# Designing a nanobody against a bacterial Pathogenicity locus protein

How does one binder satisfy a surface where tryptophans and a methionine share space with acidic and basic side chains? Burying greasy groups is usually favorable, but burying a charge without a partner is costly. That is the problem posed by this site on a protein annotated as Pathogenicity locus, from the Terrabacteria group. The sequence may represent just one domain.

Target: MKSDLQVIPGIGKNMAQHLINAGYPTVESLKKQDPEEIYLKDCVNMGEKVDRCALYVYRLAVHYANHDGVLPQDKQNWWDWKDN

Starting nanobody: QVKLEESGGGSVQAGGSLRLSCAASGHIDDGYAIGWFRQVPGKEREGVARIAAVDGETWYADSVRDRFTISQDNAKNTVYLQMNSLKLEDTAIYYCTLGYTPFGRSESDYPVWGQGTQVTVSS

All the structures and binding outcomes here come from computation, and none from measurement. Residues are numbered sequentially along each chain, not by an antibody scheme. Each round mutates the nanobody's running best, and mutations carry forward only if they improve on it.

Round 1. D29T removes a negative charge from CDR1. The starting design has no reliable placement on the target, so D29 has no known partner. Is the variant modelled as a stronger binder or a weaker one? Result: A weaker one, and it is dropped. Its placement is just as uncertain, so contacts cannot explain the loss.

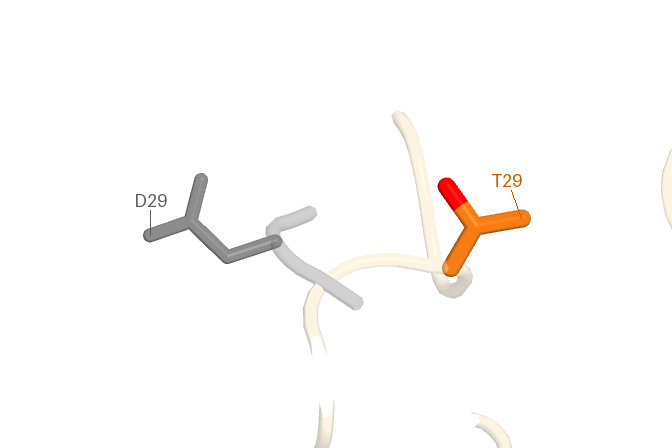
D29T, with the old binder overlaid on the new pose and no target residue near enough to draw; close-ups show old side chains in gray, new ones in orange and target residues in blue. Here and below, any dashes link polar atoms that lie close in one sampled model; the discussion ignores those that don't recur across predictions.

Round 2. V54R and E57F put a positive charge and an aromatic ring into CDR2, where neither original residue has dependable contacts. Is the pair expected to enhance or reduce affinity? Result: Expected to reduce it, so the start remains the running best. There is still no trustworthy pose from which to read a cause.

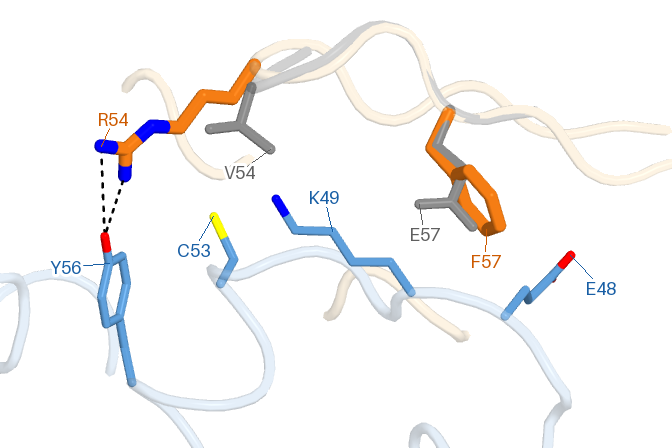
V54R and E57F near target E48, K49, C53 and Y56, with the old binder overlaid on the new pose.

Round 3. A33F enlarges a CDR1 side chain, while F103Q trades a CDR3 ring for an amide. Neither old residue has an established partner. Does predicted binding improve or worsen? Result: It improves greatly, and both mutations stay. A credible pose appears, with F33 against target C53 and W78. Q103 lies along target M15, V50 and D51, hydrogen bonding to the D51 backbone and, through its own backbone, to N14. A nonpolar anchor plus directional bonds plausibly settles the binder, though the two contributions cannot be separated.

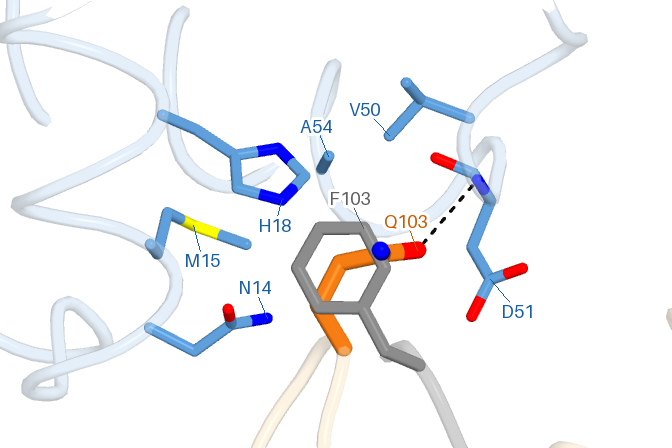
F103Q among target N14, M15, H18, V50 and D51.

Round 4. E57D shortens a CDR2 acid. E57 forms a salt bridge with target K49 and a hydrogen bond to the R52 backbone, while resting against R52 and the like-charged D51. Will the modelled complex be less tight? Result: No, tighter, and D57 joins the running best. It keeps both polar bonds and no longer presses on D51, although their charges remain close. Binder P102 also gains contact with target M15. The shorter acid may do the same job with less crowding.

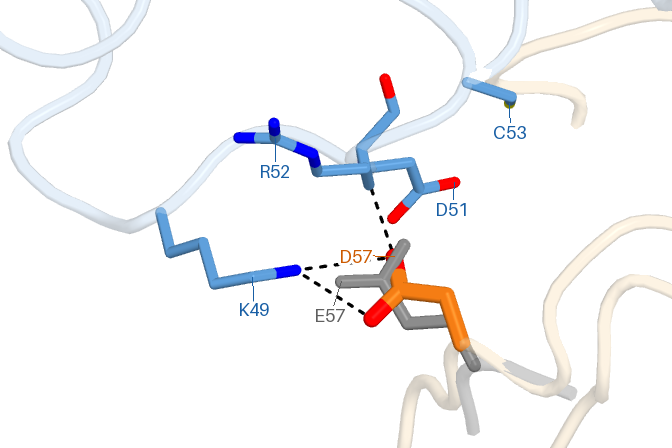
E57D beside target K49, D51, R52 and C53.

Round 5. Y100R and P102N both alter CDR3. Y100 only grazes target W78, whereas P102 nestles against M15, V57 and W78. Is the variant predicted to bind more or less avidly? Result: Much less avidly, and it is discarded. R100 brushes target W79. N102 keeps M15 and hydrogen bonds to the C53 backbone, but gives up V57 and W78. Binder Q103 loses target N14 and H18. A new salt bridge from binder D30 to target K82 apparently cannot make up for the disturbed loop.

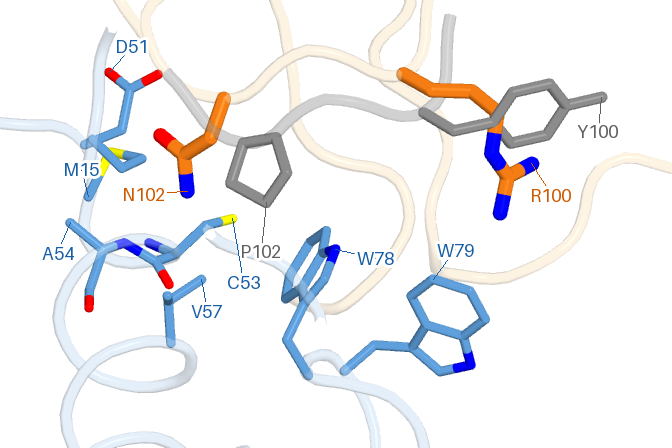
P102N and Y100R with target M15, C53, V57, W78 and W79.

Round 6. P102K, on its own, replaces the proline touching target M15, V57 and W78 with lysine. Is it predicted to strengthen or weaken binding? Result: To weaken it sharply, so P102 stays. The binder no longer has a convincing placement. A long, charged chain probably suits this nonpolar patch poorly, and the loop also loses proline's backbone restraint.

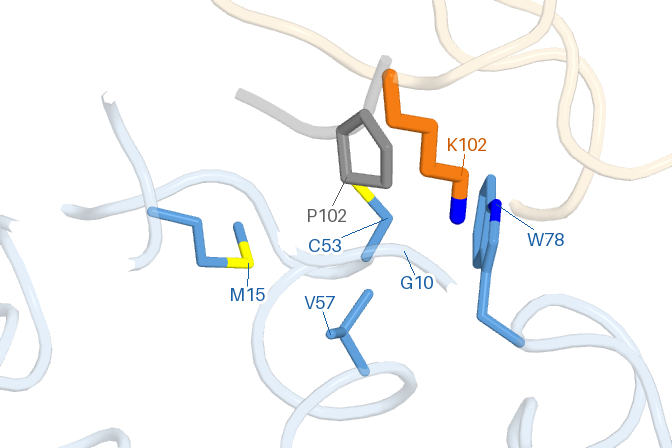
P102K near target M15, C53, V57 and W78, with the variant overlaid on the earlier pose.

Round 7. F33Y adds a hydroxyl to the ring contacting target C53 and W78, and P102F puts a larger hydrophobe where proline meets M15, V57 and W78. Which describes the modelled variant, stronger binder or weaker? Result: Far weaker, and it is set aside. The pose shifts. F102 touches target M15, D51, C53, A54 and V57, but neither new ring reaches W78. Binder Q103 loses its hydrogen bond to the target D51 backbone, and binder R105 its salt bridge to D51. Shape seems to matter here as well as greasiness.

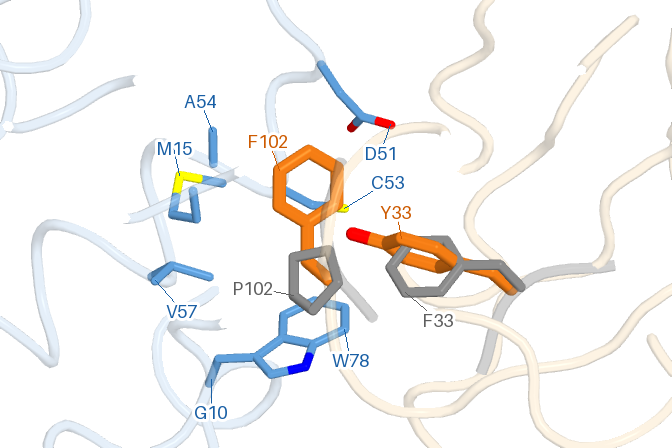
P102F and F33Y with target M15, D51, C53, V57 and W78.

Round 8. T101E and S106R add opposite charges to CDR3, at positions with no consistent target contact. Should we expect higher or lower affinity? Result: Higher, and both mutations carry forward. E101 only skims target N14, but R106 hydrogen bonds to it, as does binder D109. The Q103 backbone switches its bond from target N14 to D51, and P102 gains target C53. An asparagine amide can both donate and accept hydrogen bonds, so this polar network may explain the pair's benefit.

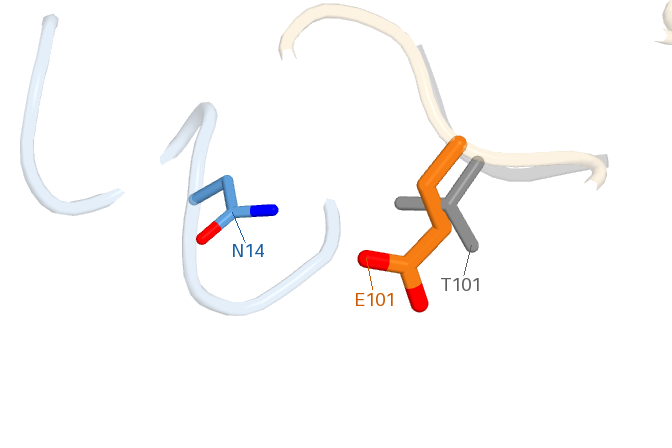
T101E beside target N14.

Round 9. R105Y swaps the CDR3 arginine that forms a salt bridge with target D51 for tyrosine. Does the prediction for binding improve or worsen? Result: It worsens a great deal, and R105 is retained. Y105 finds no lasting partner. Since this is the only mutation, the missing charge pair is the likely cause.

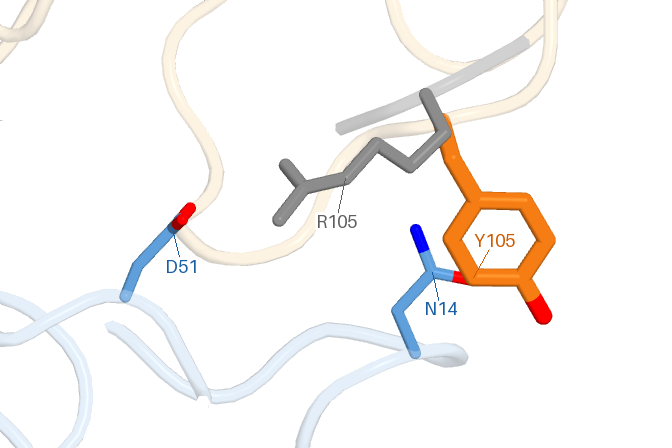
R105Y with target N14 and D51.

Round 10. V54I enlarges a CDR2 valine that touches target Y56, W78, W79 and K82, while D109S replaces an acid hydrogen bonded to target N14. Is the target predicted to be held less tightly? Result: Yes, less tightly, and the running best stands. I54 keeps only W79 and K82, and S109 makes no stable contact. Binder R106 also lets go of N14, and P102 of target M15 and C53. Either mutation could be responsible.

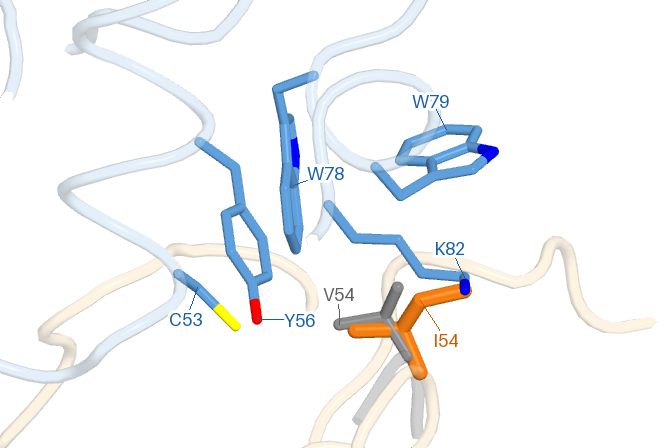
V54I among target C53, Y56, W78, W79 and K82.

Round 11. F33P substitutes proline for the phenylalanine lying against target C53 and W78. Does the modelled binder hold on more or less avidly? Result: Far less avidly, so F33 stays. The pose becomes unreliable, as it is in the early designs with A33. This suggests that the aromatic ring is an anchor, though proline may also distort the backbone.

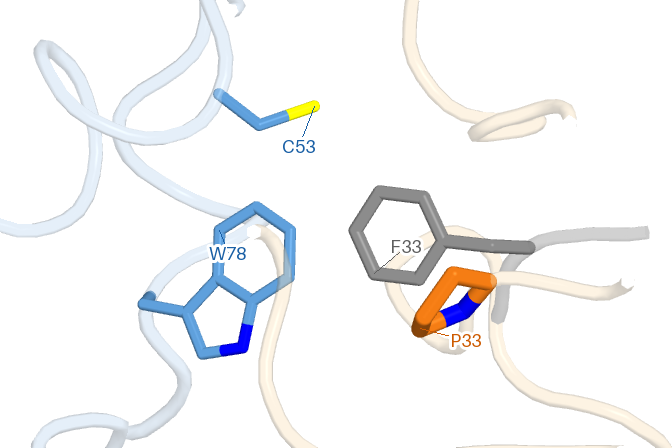
F33P with target C53 and W78.

Round 12. F33Y again alters the ring at target C53 and W78, now alongside Q103F. Q103 touches target M15, H18, V50 and D51, with hydrogen bonds to D51. Is binding predicted to strengthen or weaken? Result: To weaken severely, and both are dropped. Y33 hydrogen bonds to D51 but leaves W78. F103 gains target M46 and keeps its own backbone bond to D51, yet loses M15 and the bond to the D51 backbone. Binder R105 turns from D51 to target E48, and R106 and D109 release N14. The new contacts appear to be a poor trade.

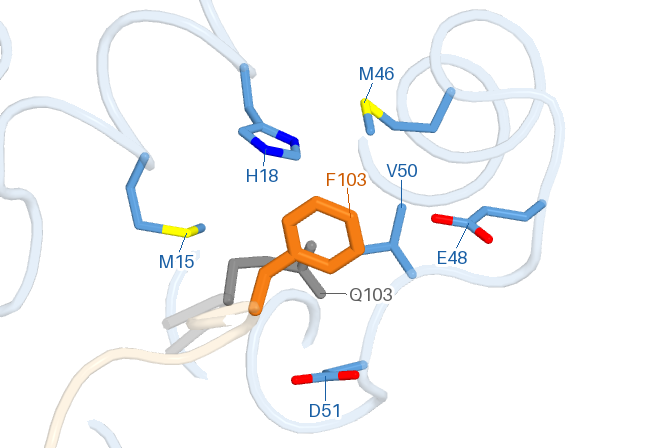
Q103F among target M15, H18, M46, E48, V50 and D51.

Round 13. D29E lengthens an acid resting on target W79, and F33D puts an acid in place of the ring at C53 and W78. Is the computed binder stronger or weaker? Result: Much weaker, so neither is kept. E29 hardly reaches W79, D33 has no regular partner, and binder R106 and D109 lose target N14. Given round 11, removing the ring is the likelier culprit.

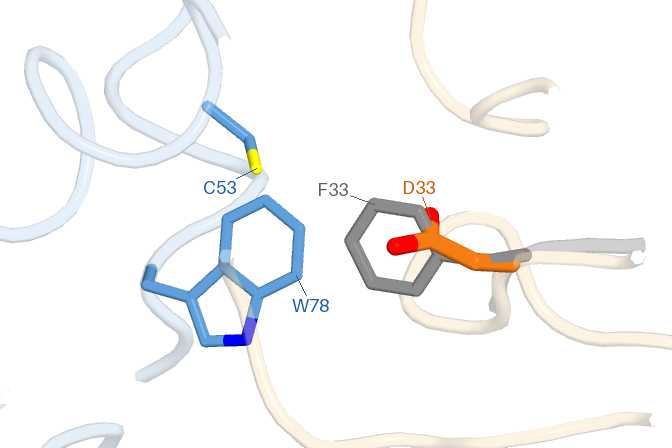
F33D with target C53 and W78.

Round 14. V54L reshapes the side chain touching target Y56, W78, W79 and K82. D55K reverses the charge of its neighbor, which leans on Y56 and hydrogen bonds to it. Is affinity expected to rise or fall? Result: To fall steeply, leaving the running best unchanged. No dependable pose remains. Leucine may fit badly, and lysine cannot accept a hydrogen bond as aspartate does, but neither explanation is tested alone.

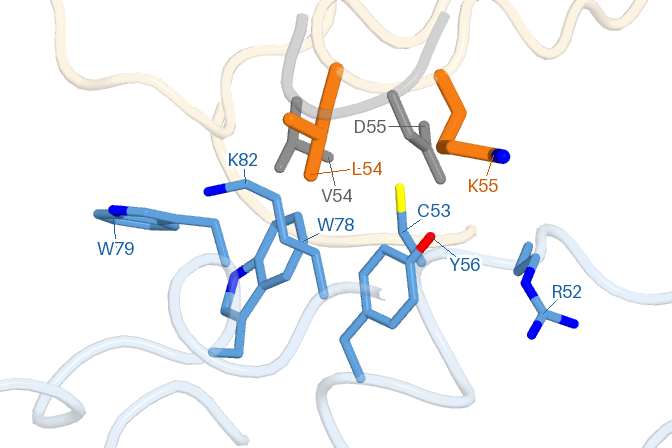
V54L and D55K near target R52, Y56, W78, W79 and K82.

Round 15. D30W puts a bulky ring where a CDR1 aspartate meets target W79, and D55A removes the group hydrogen bonded to target Y56. Do these improve or worsen modelled binding? Result: They worsen it badly and are discarded. The placement again becomes uncertain. Losing D55 is common to this round and the previous one, which hints at its value without proving it.

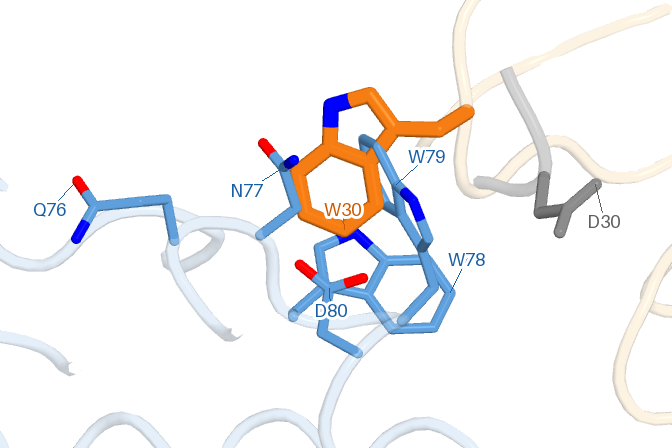
D30W near target N77, W78, W79 and D80, with the variant overlaid on the earlier pose.

Round 16. F33Y, at target C53 and W78, is paired with Q103P, which replaces the glutamine spanning M15, H18, V50 and D51. Is a looser complex predicted? Result: Yes, far looser, and the pair is dropped. Y33 again bonds to D51 and misses W78. P103 keeps only M15, probably in part because proline has neither a polar side chain nor a backbone NH. Binder P102 loses target M15, and R105 its bridge to D51.

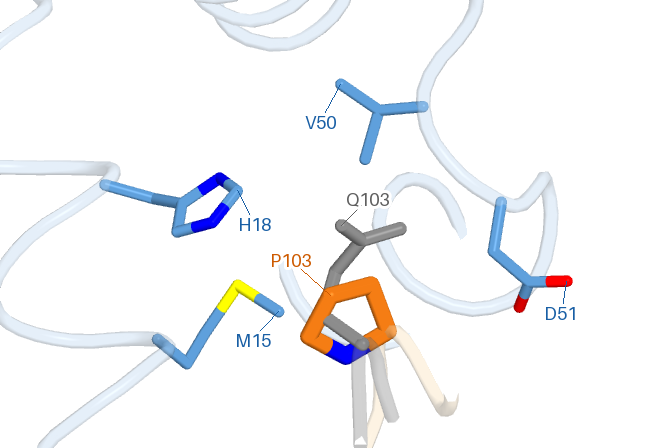
Q103P with target M15, H18, V50 and D51.

Round 17. V54I and Q103F now come together, replacing the valine at target Y56, W78, W79 and K82 and the glutamine bonded to D51. Is binding predicted to be more or less avid? Result: Much less avid, and neither stays. I54 again loses Y56 and W78. F103 reaches target M46 but gives up M15 and the bond to the D51 backbone. Both losses repeat earlier ones, suggesting that these positions tolerate extra bulk poorly.

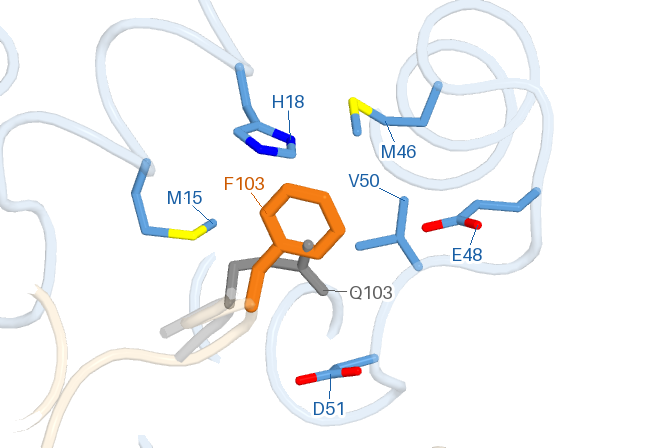
Q103F among target M15, H18, M46, V50 and D51.

Round 18. G104S adds a side chain to a glycine that just brushes target N14, and D109S removes the acid hydrogen bonded to N14. Is the pair predicted to strengthen or weaken binding? Result: To weaken it greatly, so the running best holds. S104 still only skims N14, while S109 and binder R106 both lose it, as in round 10. D109 may help position R106, and the loop may also need glycine's flexibility.

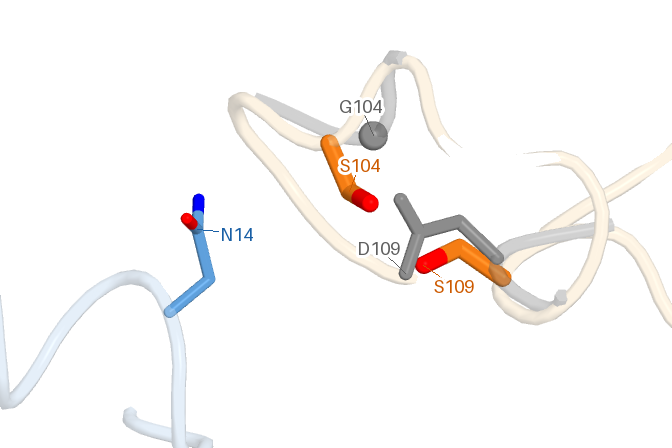
D109S and G104S with target N14.

The best design overall is the one from round 8, carrying A33F, E57D, T101E, F103Q and S106R. Its predicted binding is far better than the start's, although its modelled interface is only moderately certain.

Final nanobody: QVKLEESGGGSVQAGGSLRLSCAASGHIDDGYFIGWFRQVPGKEREGVARIAAVDGDTWYADSVRDRFTISQDNAKNTVYLQMNSLKLEDTAIYYCTLGYEPQGRRESDYPVWGQGTQVTVSS

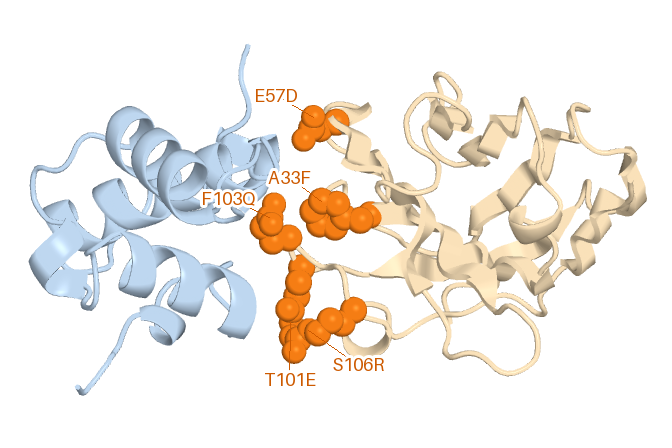
The final complex, with the target in pale blue, the binder in pale orange and the side chains that differ from the start as orange spheres.

What does this target want? The predictions favor a closely fitted nonpolar center: binder F33 against target C53 and W78, the compact P102 against M15, C53 and W78, and the small V54 among Y56, W78, W79 and K82.

Around that center, they favor specific polar partners. Target D51 takes salt bridges from binder R105 and R50 and hydrogen bonds from Q103. A short acid at binder position 57 pairs with target K49 and the R52 backbone. Binder D55 bonds to target Y56, R106 and D109 bond to target N14, and D29 and D30 rest on target W79.

Single mutations give the clearest guidance: prefer aspartate to glutamate at 57, keep arginine at 105, and avoid proline at 33 and lysine at 102. Paired mutations argue more tentatively against tyrosine or aspartate at 33, asparagine or phenylalanine at 102, larger residues at 54, and replacing D55, Q103 or D109. Above all, the predictions disfavor gaining a new contact at the cost of the hold on target W78, D51 or N14.